# A nanobody against the N-terminal segment and helical face of TraJ

The nanobody covered a two-part surface on the conjugal transfer protein TraJ of Enterobacteriaceae: an extended N-terminal segment and a neighboring patch of helices joined by a short loop.

Target sequence: MVIIDPIYITHLRKIFPEISEAKLEVLTLFVYGMARKNIATLKGVSVQAVSKSLRELCDIYGVSNHDGLKTIYAIRLDLHNHLDLCS

Starting nanobody: QVQLVESGGGVVQTGDSLMLSCTVSGHTSSIKWMGWFRQTPRKQREFVAAIFRRIGLTIYGNSVKGRFTVSRDNAKNMVYLRMNSLKPEDTAVYFCAVGLTLDIPAYSGADGIYWGQGTQVTVSS

Residues are numbered sequentially along each chain, without an antibody scheme. Initially, CDR2 and the adjoining framework ran along target Met1 to Asp5 and reached target Tyr8, Tyr32 and Met34, while CDR3 met target Gly33, Met34 and Asn38.

All structures and binding changes here were computed from modelled interfaces, not measured. Each step made substitutions in the template, the best nanobody up to that point.

## Where CDR2 and CDR3 met the target

Thr58→Pro + Asp103→Asn, in CDR2 and CDR3 respectively, was predicted to favor binding. Proline gave up threonine's side-chain hydrogen bond to target Asp5 but kept the backbone one, and nestled against target Asp5 and Tyr8. Binder Tyr60 gained a hydrogen bond to that aspartate, while Asn103 still lay against target Asn38. Proline's ring may have stiffened the pairing, though neither substitution was isolated. Both entered the template.

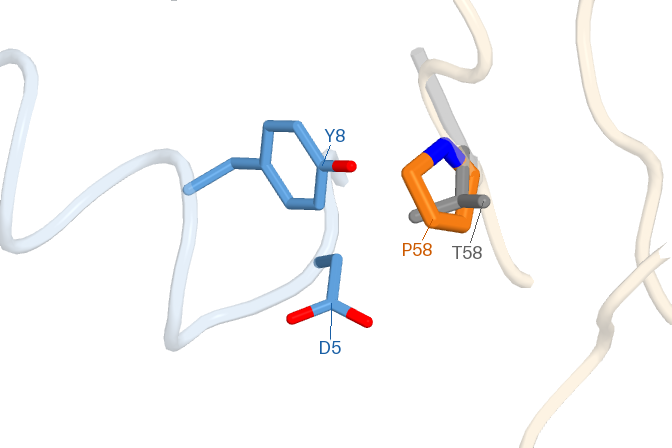
Thr58→Pro beside target Asp5 and Tyr8, with the old side chain gray, the new one orange and target residues blue. Each close-up shows one of several predicted models, with close polar atoms joined by dashes; the description keeps to bonds found in a majority of the models.

The model suggested that Pro58→Phe + Leu102→Tyr + Asn103→Ser left affinity far lower. The replaced residues had touched target Asp5, Tyr8, Gly33 and Asn38, and the variant could not be placed reliably. Two new aromatic rings may have crowded these sites.

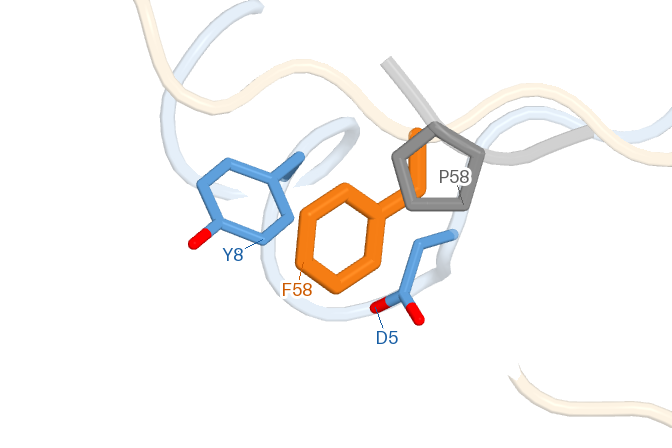
Pro58→Phe with target Asp5 and Tyr8.

The Ile55→Thr + Ile104→Val variant's predicted grip was looser. In the template, these isoleucines rested on target Tyr32 and Met34, respectively. Both replacements were smaller, but without a trustworthy complex, the contacts offered no explanation.

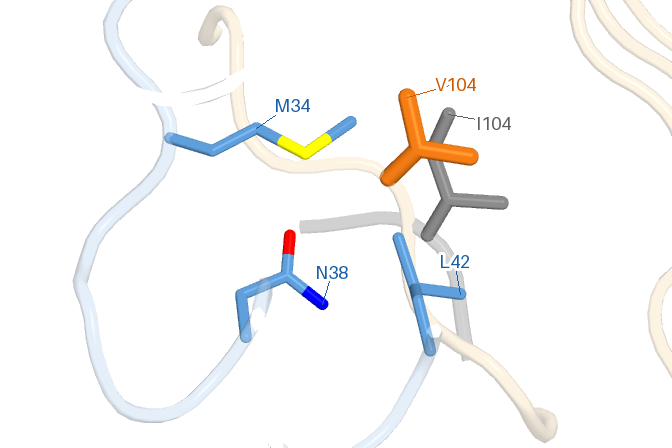
Ile104→Val with target Met34, Asn38 and Leu42.

Pro58→Arg + Asn103→His + Ile104→Thr strongly disfavored binding in the model, and no dependable binding mode emerged. Arginine near target Asp5 might have offered a salt bridge, but it displaced the compact proline, while threonine brought polarity to the greasy contact with target Met34.

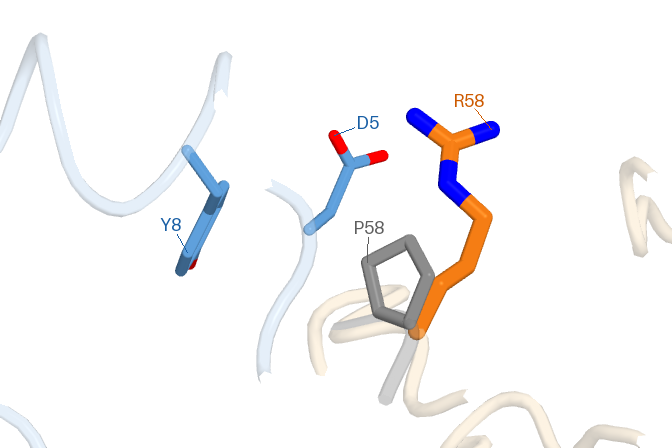
Pro58→Arg with target Asp5 and Tyr8.

With Phe52→Tyr + Pro58→Ala + Ile59→Val, computed affinity fell. Binder Phe52 had only grazed target Leu29 and Met34, whereas Pro58 and Ile59 lay along the N-terminal segment, the isoleucine against target Val2 and Ile4. Trimming both could have weakened that packing, although the variant's placement was uncertain.

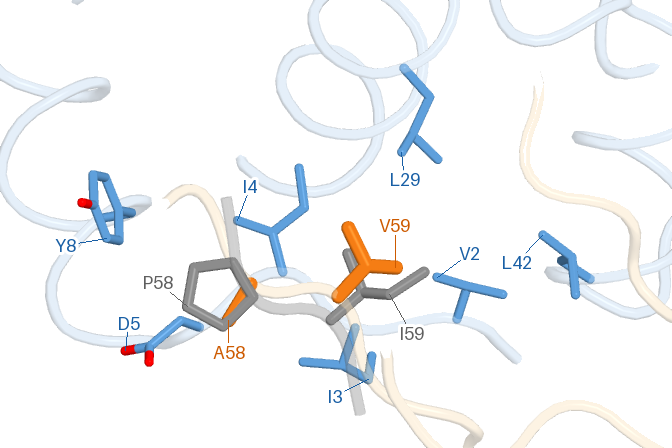
Pro58→Ala + Ile59→Val with target Val2 to Asp5, Tyr8, Leu29 and Leu42.

Ile59→Met + Asn103→His + Ile104→Val gave a much looser predicted grip, again without a reliable structure. Methionine kept position 59 hydrophobic but lacked isoleucine's β-branch, which generally suits an extended backbone. The changes facing target Met34 and Asn38 could equally have been responsible.

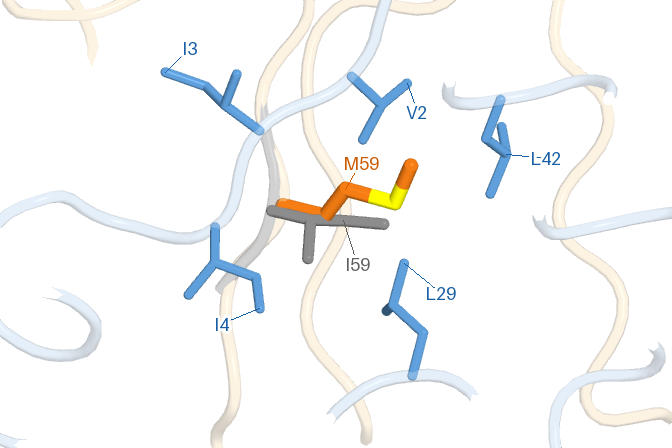
Ile59→Met, laid onto the template's pose, with target Val2 to Ile4, Leu29 and Leu42.

Ile55→Thr + Ile104→Val + Tyr107→Gly was computed to disfavor binding. Binder Tyr107, in CDR3, had made no consistent target contact, and removing its ring did not rescue the other two substitutions. The binding mode remained unresolved.

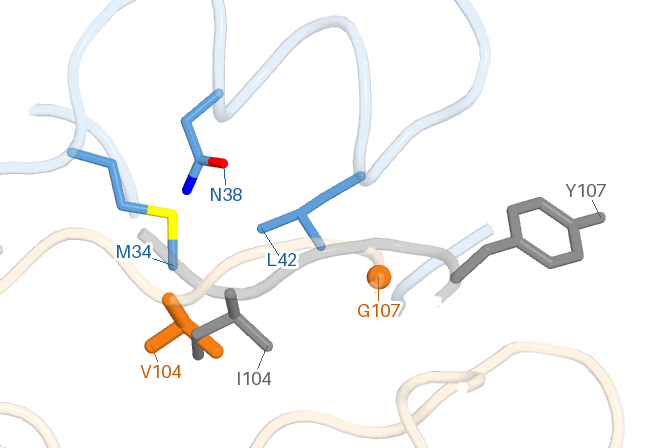
Ile104→Val + Tyr107→Gly with target Met34, Asn38 and Leu42.

The model put affinity far lower for Leu57→Thr + Ile59→Val and could not settle on a complex. Binder Leu57 had touched target Tyr8 and Tyr32, and Ile59 target Val2 and Ile4, so shortening both plausibly thinned CDR2's hydrophobic face. The template still held only the first step's substitutions.

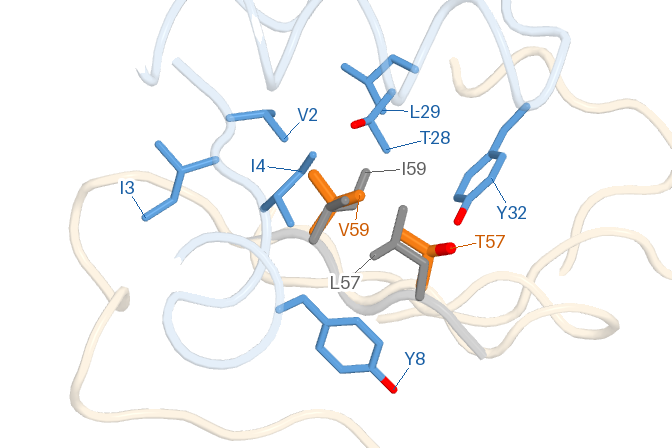
Leu57→Thr + Ile59→Val, laid onto the template's pose, with target Val2 to Ile4, Tyr8, Thr28, Leu29 and Tyr32.

## Around the target's Gly33–Ala35 loop

The Leu102→Gly + Asn103→Asp + Ile104→Val variant's modelled grip was much tighter. Leucine had leaned on target Gly33; glycine merely brushed the loop. The restored Asp103 now paired backbone to backbone with target Gly33, lay against Met34 and Ala35, and hydrogen-bonded to the Ala35 backbone and to Asn38. Binder Val104 kept the Met34 contact but lost the backbone bond to Asn38.

Elsewhere, binder Phe47 moved from target Val2 to Leu42, binder Leu57 reached target Ile4, and binder Lys65 bonded to the target Val2 backbone. The Ile59 contact with target Val2 and the Tyr60 bond to target Asp5 disappeared. Since the starting aspartate had lacked this network, a smaller, more flexible CDR3 probably let it settle in. All three substitutions joined the template.

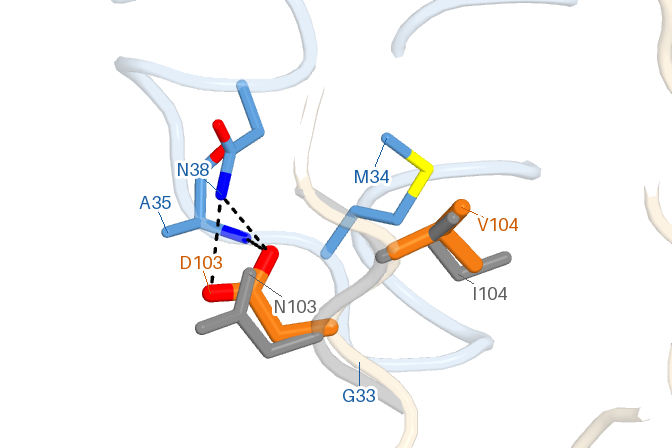
Asn103→Asp + Ile104→Val with target Gly33, Met34, Ala35 and Asn38, the old binder laid onto the new pose.

Phe52→Met, in CDR2, was predicted to disfavor binding. The ring had spanned target Tyr32 and Met34, whereas methionine reached only Tyr32. A new contact between binder Tyr107 and target Thr41 did not compensate, suggesting that the broad ring filled this space better.

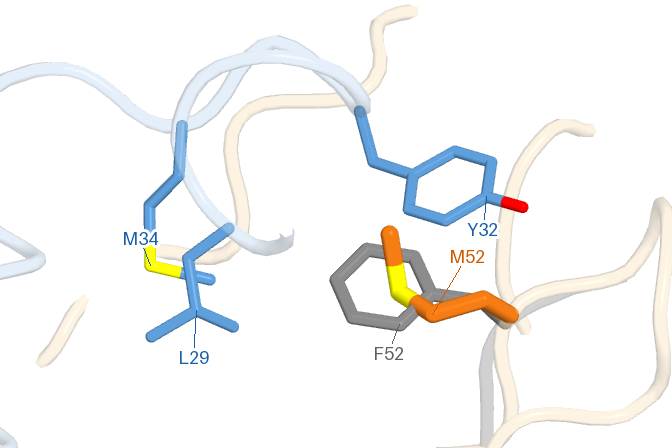
Phe52→Met with target Leu29, Tyr32 and Met34.

## Along the N-terminal segment and across to CDR3

The model suggested that Ile59→Trp sharply reduced affinity. Isoleucine had sat against target Ile4, and the tryptophan variant had no reliable placement. The indole was probably too bulky for this spot.

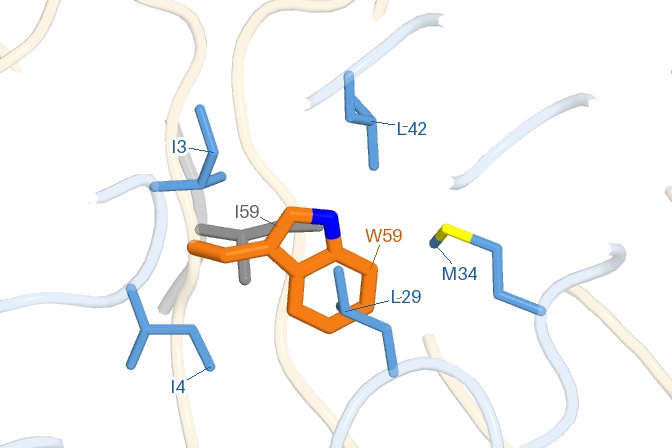
Ile59→Trp with target Ile3, Ile4, Leu29, Met34 and Leu42.

Gly56→Leu + Pro58→Ser made the predicted grip far looser. Leucine touched target Tyr8 but forfeited glycine's backbone hydrogen bond to it. Serine kept the backbone pairing with target Asp5 without proline's packing. Binder Ile59 regained target Val2, but binder Phe52, Lys65 and Asp103 lost links to target Met34, Val2 and Gly33, respectively, hinting at a wider shift.

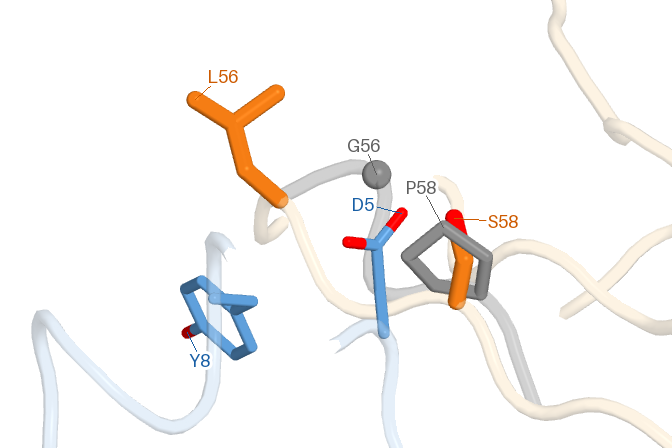
Gly56→Leu + Pro58→Ser with target Asp5 and Tyr8.

Ile59→Glu + Gly102→Pro + Tyr107→Phe heavily disfavored binding in the model, leaving no credible complex. Glutamate put a charge where isoleucine had met target Ile4, and proline restricted a flexible backbone beside the target loop. Either seemed a likelier cause than the hydroxyl lost from binder Tyr107, which only skimmed target Thr41.

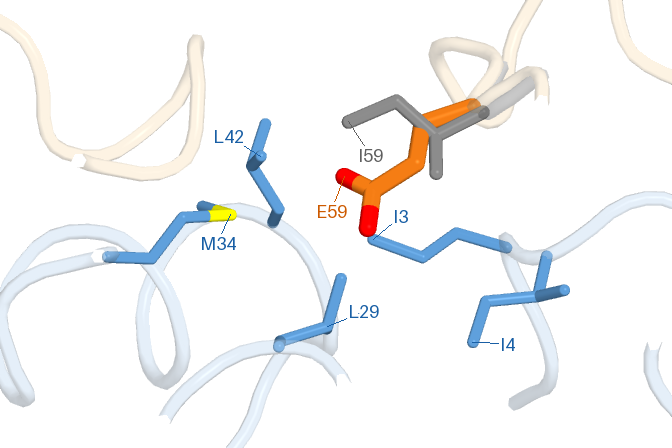
Ile59→Glu, laid onto the template's pose, with target Ile3, Ile4, Leu29, Met34 and Leu42.

Val104→Pro left computed affinity far lower. Valine had rested on target Met34, and the variant's position was uncertain. Proline removes a backbone NH and restricts rotation, so it may have distorted CDR3 next to Asp103.

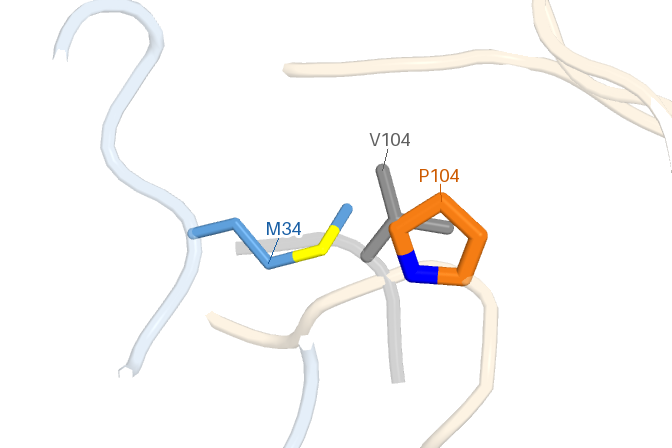
Val104→Pro with target Met34.

The Leu57→Val + Asp103→Asn variant's grip was predicted to be much looser. Valine retained target Tyr8 but no longer reached Ile4. Asparagine kept the hydrogen bonds to target Ala35 and Asn38, yet lost the Gly33 pairing and the Ala35 packing. Binder Phe52 also left target Met34, and binder Ala106 lost its backbone bond to target Asn38. Both loops suffered, so neither substitution could be singled out.

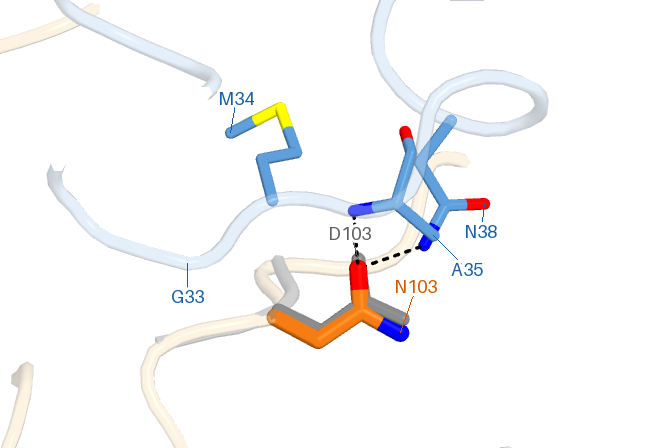
Asp103→Asn with target Gly33, Met34, Ala35 and Asn38.

## The target's tyrosines and the helix beyond

Arg54→Leu + Pro58→Lys, both in CDR2, was computed to disfavor binding strongly. Arginine had lain against target Tyr32, while leucine made no lasting contact. Lysine kept only the backbone bond to target Asp5, with no salt bridge, and binder Phe52 lost target Met34. Reduced packing on both target tyrosines was a plausible cause.

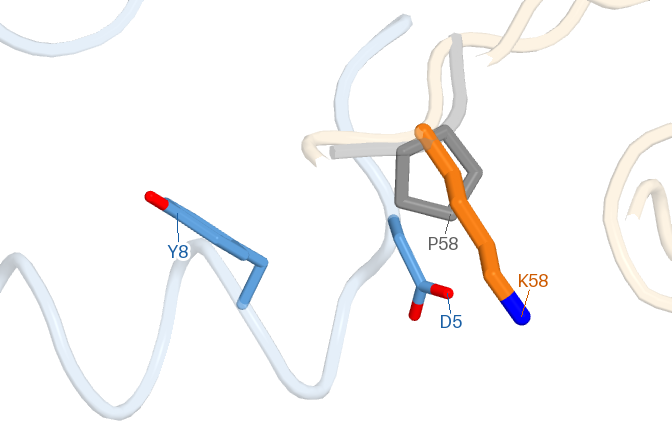
Pro58→Lys with target Asp5 and Tyr8.

The model suggested that Gly56→Ser left affinity about where it was. The backbone bond to target Tyr8 survived, and binder Lys65 gained packing against target Val2. A small side chain apparently fitted without adding much, and the template kept glycine.

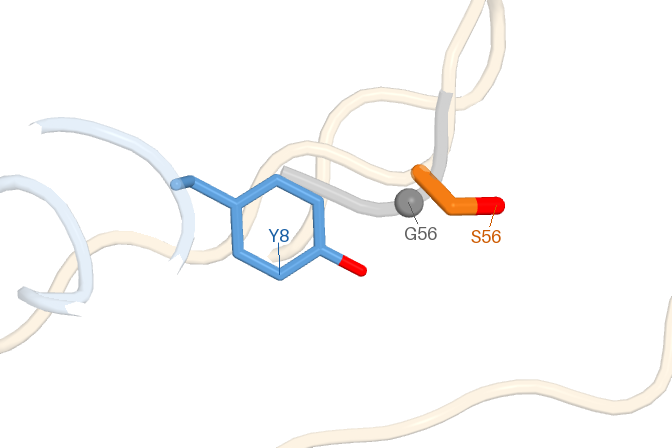
Gly56→Ser with target Tyr8.

Ile55→Thr tightened the predicted grip and was carried forward. Threonine preserved isoleucine's contact with target Tyr32 and added a hydrogen bond to it, suiting a residue that offers both a ring and a hydroxyl. The same substitution had fared poorly alongside Ile104→Val before CDR3 was remodelled, so its value probably depended on context.

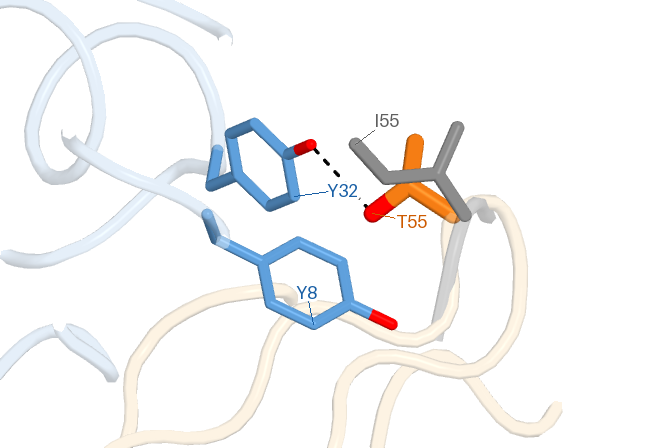
Ile55→Thr with target Tyr8 and Tyr32.

Ala106→Leu, in CDR3, was predicted to disfavor binding severely. Leucine still touched target Thr41 and Leu42, but alanine's backbone bond to target Asn38 was gone. The larger side chain probably held the loop away from the helix.

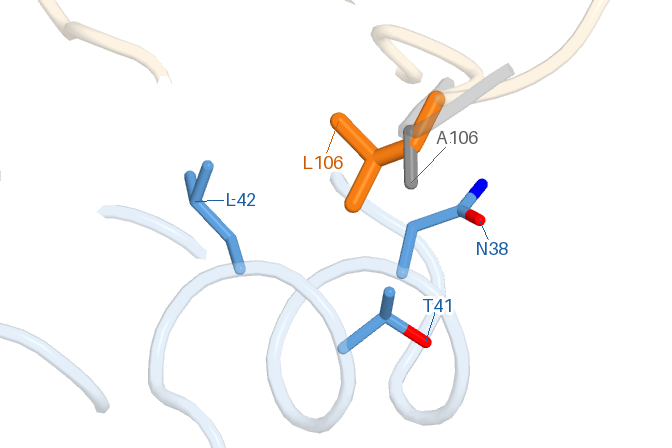
Ala106→Leu with target Asn38, Thr41 and Leu42.

## What TraJ wants from a binder

The best design carried Ile55→Thr + Thr58→Pro + Leu102→Gly + Ile104→Val, with position 103 back at aspartate. Its predicted binding far exceeded the starting nanobody's, although the modelled interface was only moderately confident.

Final nanobody: QVQLVESGGGVVQTGDSLMLSCTVSGHTSSIKWMGWFRQTPRKQREFVAAIFRRTGLPIYGNSVKGRFTVSRDNAKNMVYLRMNSLKPEDTAVYFCAVGLTGDVPAYSGADGIYWGQGTQVTVSS

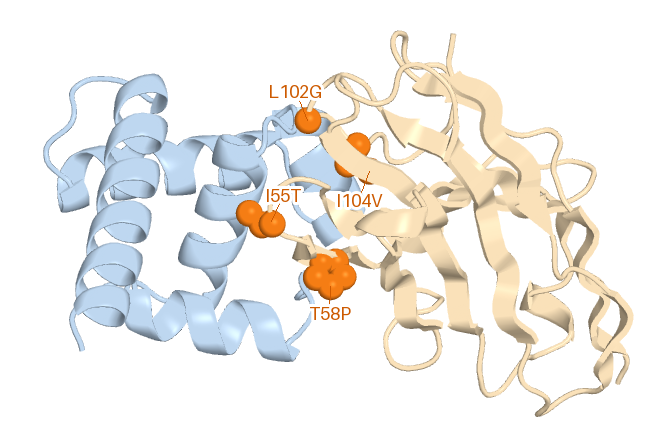
The whole final complex, target pale blue and binder pale orange, with side chains that differ from the start as orange spheres.

Along the target's N-terminal segment, the predictions favored backbone pairing from binder Pro58 and Tyr60 to target Asp5 and Ile3, supported by medium-sized hydrophobic residues, Leu57 and Ile59, against target Ile4. Around target Tyr8 and Tyr32, they favored binder Phe52, a hydrogen-bonding threonine at 55, and glycine or serine at 56.

At the target loop and helix, they favored a compact CDR3: glycine at 102, aspartate at 103 bonding to target Gly33, Ala35 and Asn38, valine at 104 against target Met34, and alanine at 106.

The clearest things to avoid, each isolated in the model, were tryptophan at binder position 59, proline at 104, leucine at 106 and, less severely, methionine at 52. Every variant that replaced Pro58 or shortened Leu57 also fared worse, though always with other substitutions. Overall, the predictions favored side chains that filled the available space while preserving backbone hydrogen bonds.